Mutating a minibinder against an IS256 family transposase

The target is an IS256 family transposase from Bacillaceae, possibly just one domain of it.

Target sequence: VEQLCGEKVSKSMVSELTKKLDPVVKEWANRPLDRQYYNYIYVDAMYIKVREYHRVVSKAVYIALGVNSQDRREILGFRVANRESKETWIEFFESLKSRGLQPPKLVISDAHEGLKAAITKSFLN

Starting binder: ERKILNFVADGIELEIEMSEETFEKLKEFFEDAAKSDSPTLRELGSIFLRFMSAFRRAEDGEEEFKEISEEEFQEMLEFLELMFDNQ

Computed backbone of the complex, before any changes:
């Protein structure tokens, strides 16, 4: 596999980098969101498809980006979903709320009926 | 407006698609990480910024698929595995 990839980066070297990155990603991903108020958040889905021989893996990655009180953009979090749906968007928004995210004044998104319904359910109570 | 990365290495095909807004904000995030006091965050930012050069706009009329090194491809797969591992 390494030889077929052309560069001599071993799997064990890449695995070691992954192990060092994992604690940093987890700490960042679990950071509290109640220390700032985010007037605006942008939400979007990134789509990843990986095809290996006869297998295809498709994932959606939800991303939320907030504008803090200093007008700086922060990634609030991301969440992998096996499929994009209203329910998986709600799960994502609930995960952000569990970290202390207060309802924003505005949620900016692409027009999508399932996403609009999820935003309404999660933030307009 | 969507940004797309397509590449193939050794029978594995990877496609990543995101909005232009998401691309720009991820770029900003990893640019900041690359300047972090944390060596681990600097490495993460550096890896992702190398991938950012391979993205192109979907609507470019003279679009060319960008090739990345197989080392960079392996690093992207490991980064994506980190994203998926905790879900």

Every structure and outcome here is a computed prediction that no experiment has confirmed.

Problem: Characterise the predicted effect on binding of Lys25→Phe, in the first helix of the starting binder.

Solution: Favourable: predicted binding improves greatly. The lysine lies against the target's Tyr42 and Leu65, and the phenylalanine against Leu65 and Arg73. A ring probably suits this site because it covers the leucine and avoids placing a positive charge near the arginine. Elsewhere, the binder's Phe84 trades the target's Val80 for Met46 and Phe78, and its Phe29 leaves the target's Trp28. This design becomes the baseline, on which the next mutation is made and judged.

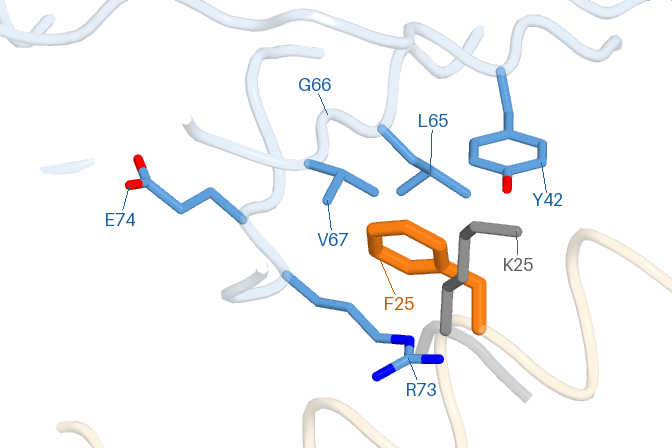
Lys25→Phe near the target's Tyr42, Leu65 and Arg73, with the old side chain gray, the new one orange and target residues blue. Dashes in these pictures mark polar contacts in a single prediction; a bond that most other predictions lack is treated as absent in the text.

Problem: Comment on whether Glu15→Leu, in the binder's second strand, favours or disfavours binding.

Solution: It disfavours predicted binding. Both residues make a backbone hydrogen bond with the target's Lys49, but the binder's Glu13 stops resting on the target's Arg51. A negative charge may be useful beside these basic residues, although Glu15 shows no salt bridge. The baseline stays.

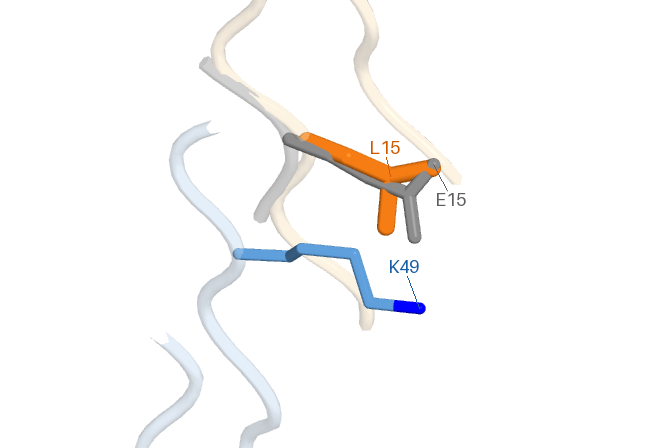
Glu15→Leu beside the target's Lys49.

Problem: Does Ile16→Phe, one step along that strand, reduce binding?

Solution: Yes, it is predicted to. The isoleucine only grazes the target's Met46, Tyr47 and Ile48, whereas the ring presses on Ile48. However, the binder's Phe84 leaves the target's Met46 and Phe78 for Leu4 and Val80. The extra bulk seems to gain one contact at another residue's expense, so Ile16 remains.

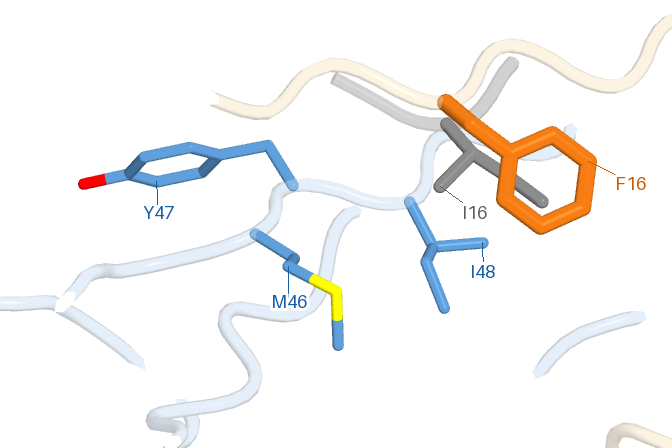
Ile16→Phe with the target's Met46, Tyr47 and Ile48.

Problem: Does Arg2→Glu, in the first strand, render the binder less effective?

Solution: Yes, less effective in the prediction. The arginine forms salt bridges with the target's Asp44 and Asp110 and a hydrogen bond to the backbone of Ala45. Glutamate keeps no lasting contact, and the two aspartates probably repel it. The binder's Glu21 picks up the target's Tyr42, but the mutation is dropped.

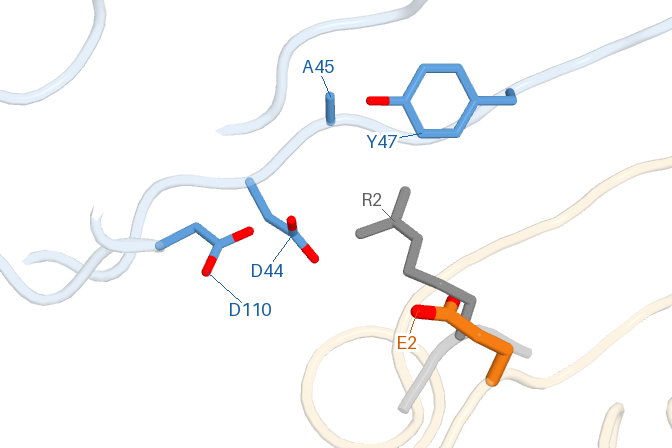
Arg2→Glu near the target's Asp44, Ala45 and Asp110.

Problem: Tell me whether Glu78→Pro, in the binder's third helix, affects binding.

Solution: It seems to: predicted binding weakens. The glutamate brushes the target's Val14, Ser15 and Thr18, while the proline sits against Thr18 and Asp22 in a shifted pose. The binder's Phe79 gains the target's Val25, but its Leu80 and Leu82 lose the target's Ile48 and Leu21, respectively. Proline cannot donate a backbone hydrogen bond and may distort the helix carrying these leucines. The baseline is unchanged.

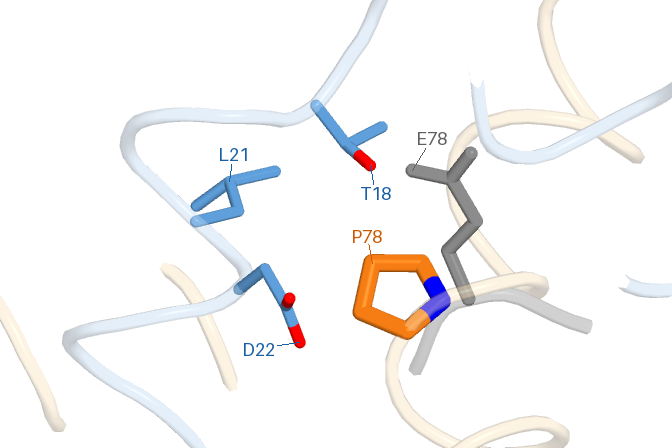
Glu78→Pro near the target's Thr18, Leu21 and Asp22, with the old binder laid onto the new pose.

Problem: Characterise the predicted effect of Leu80→Ser, in the same helix.

Solution: Unfavourable: predicted binding suffers badly. The binder's leucine rests on the target's Ile48, and serine holds no consistent contact. A short, polar side chain presumably cannot cover that hydrophobic surface. Leu80 is kept.

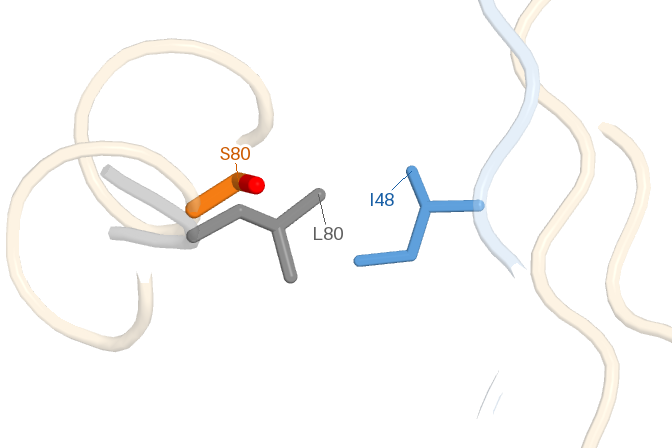
Leu80→Ser beside the target's Ile48.

Problem: Comment on whether the binder mutation Glu78→Ala favours or disfavours binding.

Solution: It favours predicted binding. Alanine gives up the glutamate's faint contacts with the target's Val14, Ser15 and Thr18 and makes no stable ones itself. Meanwhile, the binder's Phe29 regains the target's Trp28, and its Phe79 reaches the target's Leu17. Alanine, unlike proline, sits comfortably within a helix, so removing a bulky charge this way may let the helix settle. The baseline now carries Phe25 and Ala78.

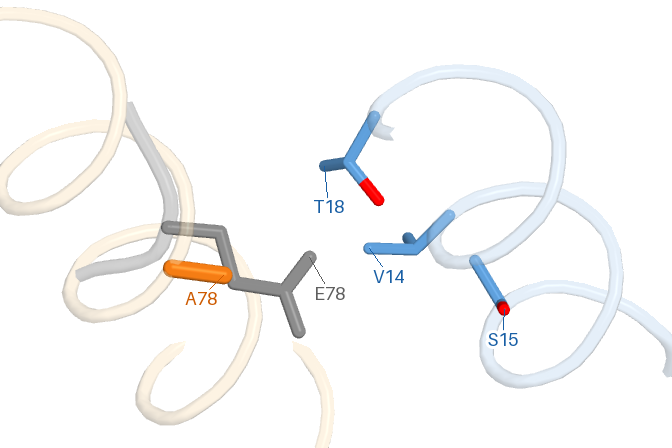
Glu78→Ala near the target's Val14, Ser15 and Thr18.

Problem: Does Glu75→Gln, a turn earlier in the binder's third helix, reduce binding?

Solution: Yes, the predicted reduction is large. The glutamate leans on the target's Val14, and glutamine finds no regular partner. New contacts form with the target's Leu4, Cys5 and Thr18, but the binder's Leu26 and Phe84 both leave the target's Phe78, and Phe84 also leaves Met46. The two side chains have similar shapes, so the charge may matter, though the contacts do not show why. The baseline stands.

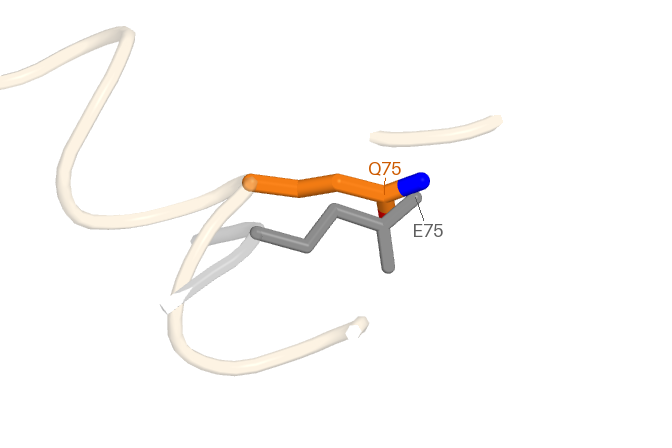
Glu75→Gln, with the old binder laid onto the new pose and no target residue near enough to draw.

Problem: Does Met83→Tyr, late in the third helix, render the binder less effective?

Solution: Yes, it is predicted to be far less effective. Methionine nestles among the target's Val25, Trp28 and Phe78, of which tyrosine retains only Phe78. The binder's Leu26, Phe79 and Phe84 also lose hydrophobic contacts, although its Arg2 gains polar ones. A flexible chain probably fits this site better than a rigid ring with a hydroxyl. Met83 stays.

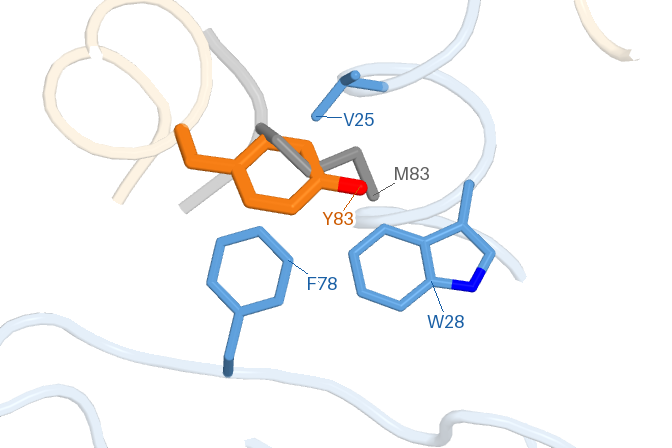
Met83→Tyr with the target's Val25, Trp28 and Phe78.

Problem: Tell me whether Glu17→Arg, in the binder's second strand, affects binding.

Solution: It doesn't appear to: predicted binding is about the same. Either residue makes a backbone hydrogen bond with the target's Tyr47, though the binder's Met83 loses the target's Phe78. The bond does not involve the side chain, which may be why reversing the charge is tolerated. The baseline keeps Glu17.

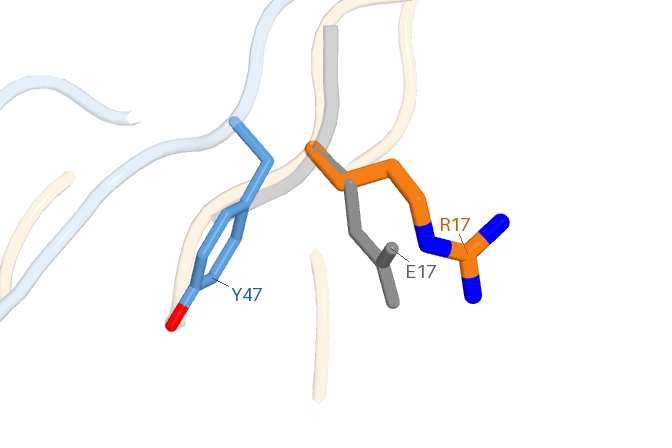
Glu17→Arg beside the target's Tyr47.

Problem: Characterise the predicted effect of Gly11→Trp, in the loop before the binder's second strand.

Solution: Unfavourable: predicted binding suffers severely. The glycine lies at the fringe of the target's Arg51 and Glu52. With tryptophan, the binder cannot be placed reliably, so its contacts are unknown. The loop may need a backbone shape that glycine adopts easily, or may lack room for the rings. Gly11 is retained.

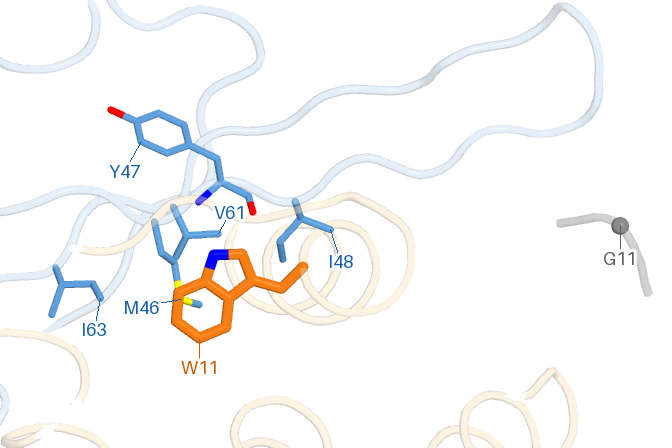
Gly11→Trp laid onto the baseline's pose, with the target's Met46, Tyr47, Ile48, Val61 and Ile63.

Problem: Comment on whether Leu82→Tyr, in the binder's third helix, favours or disfavours binding.

Solution: It strongly disfavours predicted binding. Leucine meets the target's Leu21, Asp22 and Val25. Tyrosine exchanges Leu21 for Thr18 and adds a hydrogen bond to Asp22. The binder's Arg2 and Ser19 also gain polar contacts, but its Leu26, Phe29 and Phe79 lose hydrophobic ones. The added bonds apparently cannot repay the lost packing, and the baseline stays.

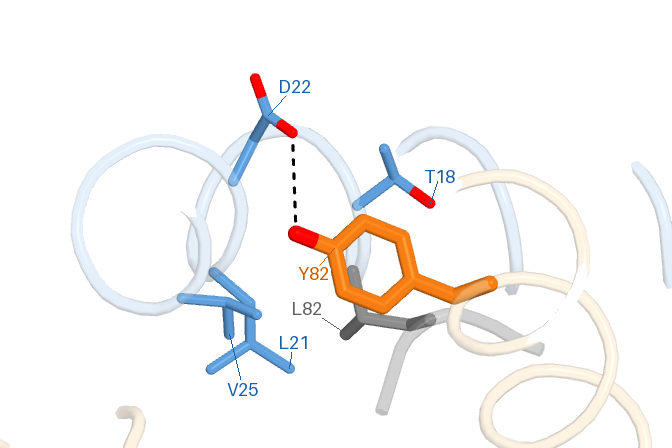
Leu82→Tyr with the target's Thr18, Leu21, Asp22 and Val25.

Problem: Does the binder mutation Glu17→Asp reduce binding?

Solution: Yes, it reduces predicted binding. Aspartate keeps the backbone bond to the target's Tyr47 and also lies against that residue, but the binder's Ile16, Leu26 and Phe79 lose their hold on the target's Ile48, Phe78 and Leu17, respectively. Since arginine is tolerated here, charge alone is an unlikely cause; aspartate's poor fit to strands is more plausible. Glu17 remains.

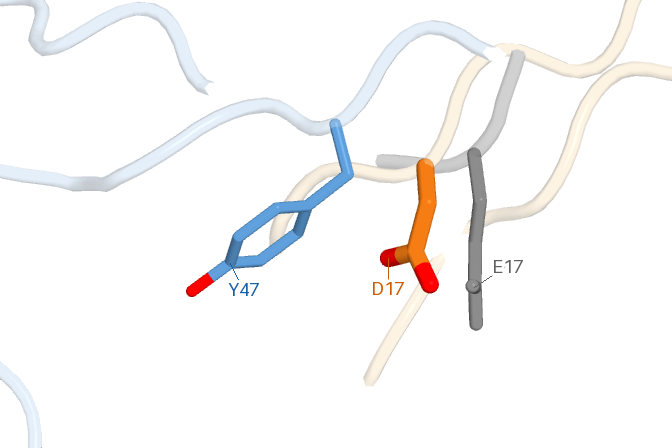
Glu17→Asp beside the target's Tyr47.

Problem: Does Glu75→His render the binder less effective?

Solution: Yes, much less effective in the prediction. The pose moves, and histidine meets the target's Leu17 where glutamate meets Val14. The binder's Leu26, Phe79 and Phe84 lose packing, despite added polar contacts at its Arg2 and Ser19. Like glutamine, histidine removes the negative charge, which again hints that the charge helps position this helix. The mutation is set aside.

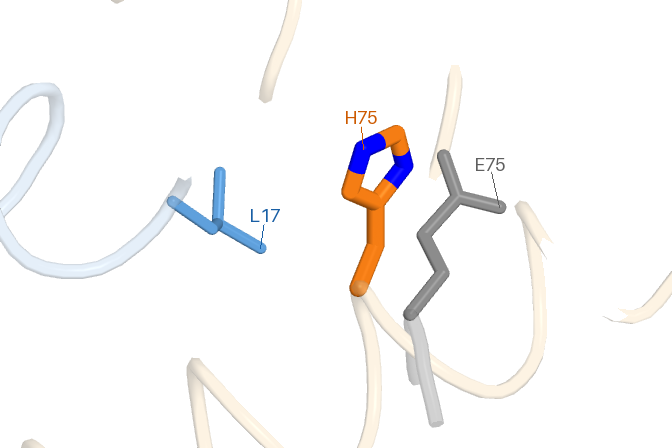
Glu75→His near the target's Leu17, with the old binder laid onto the new pose.

Problem: Tell me whether Glu71→Pro, early in the binder's third helix, affects binding.

Solution: It doesn't appear to: predicted binding barely changes. The glutamate only skims the target's Lys11, and proline has no persistent contact. The binder's Leu44 moves from the target's Leu21 to Val25, and its Phe79 leaves the target's Leu17. Proline is generally easier to accommodate near the start of a helix, which may explain the contrast with position 78. The baseline is kept.

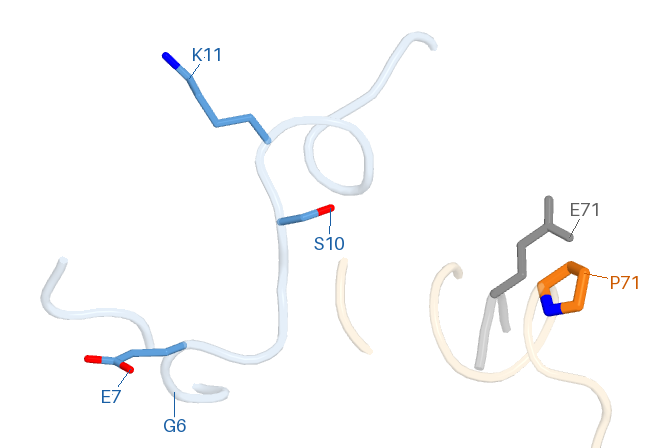
Glu71→Pro near the target's Gly6, Glu7, Ser10 and Lys11.

Problem: Characterise the predicted effect of Phe84→Tyr, at the end of the binder's third helix.

Solution: Unfavourable: predicted binding suffers. Phenylalanine sits among the target's Met46, Val61 and Phe78, whereas tyrosine rests on Val80 in an altered pose. The binder's Asp10 gains a salt bridge to the target's Lys8, but its Leu26, Phe29 and Phe79 lose contacts. Burying a hydroxyl in such a nonpolar site is probably costly. Phe84 stays.

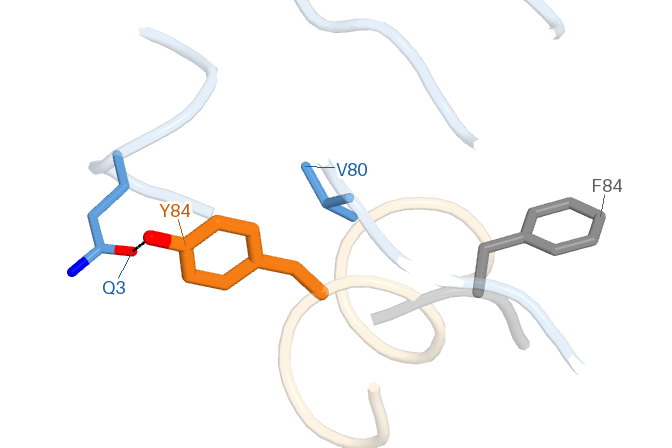
Phe84→Tyr near the target's Gln3 and Val80, with the old binder laid onto the new pose.

Problem: Comment on whether the binder mutation Glu15→Met favours or disfavours binding.

Solution: It disfavours predicted binding. Methionine preserves the backbone bond with the target's Lys49 and adds packing against it, while the binder's Phe79 loses the target's Leu17. As with leucine, a hydrophobic side chain seems a poor exchange for a negative charge beside this lysine. The baseline is unchanged.

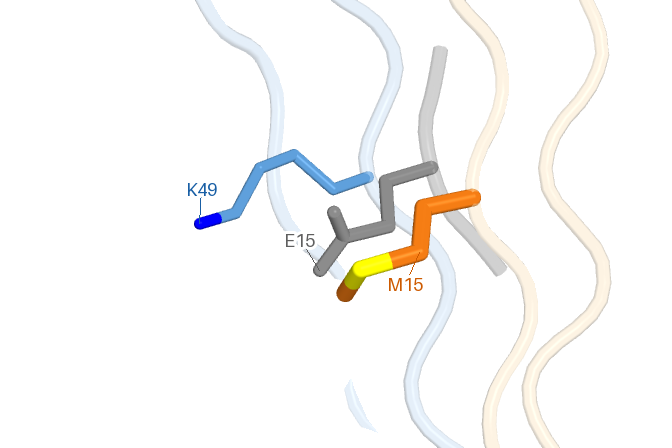
Glu15→Met beside the target's Lys49.

The best design overall carries Lys25→Phe and Glu78→Ala. It is predicted to bind far better than the starting binder, with a confidently modelled interface.

Final binder: ERKILNFVADGIELEIEMSEETFEFLKEFFEDAAKSDSPTLRELGSIFLRFMSAFRRAEDGEEEFKEISEEEFQEMLAFLELMFDNQ

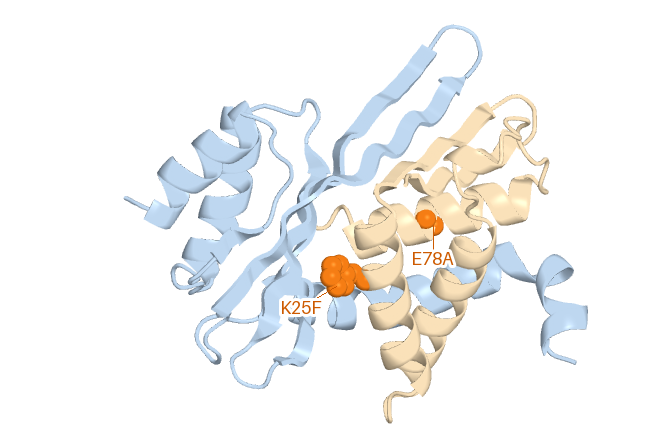
The final complex, with the target pale blue, the binder pale orange and the side chains of Lys25→Phe and Glu78→Ala as orange spheres.

What does this target want? The predictions favour a binder strand whose residues 13, 15 and 17 pair through the backbone with the target's Arg51, Lys49 and Tyr47. Along it they prefer glutamate at 15, isoleucine at 16 and a long side chain of either charge at 17, with glycine at 11 just before it. Arginine suits binder position 2 better than an acid, although its salt bridges come and go.

They also favour closely fitted hydrophobic side chains on the binder's helices: Phe25 against the target's Tyr42, Leu65 and Arg73, Leu82 against Leu21 and Val25, Met83 against Val25, Trp28 and Phe78, and Phe84 against Met46, Val61 and Phe78. In the binder's third helix they prefer leucine at 80, a small alanine at 78 and glutamate at 75.

The predictions argue against tyrosine at binder positions 82 to 84, bulky rings at 11 and 16, aspartate at 17, serine at 80 and proline in mid-helix. They give little reason to accept a new hydrogen bond or salt bridge at the cost of established hydrophobic packing.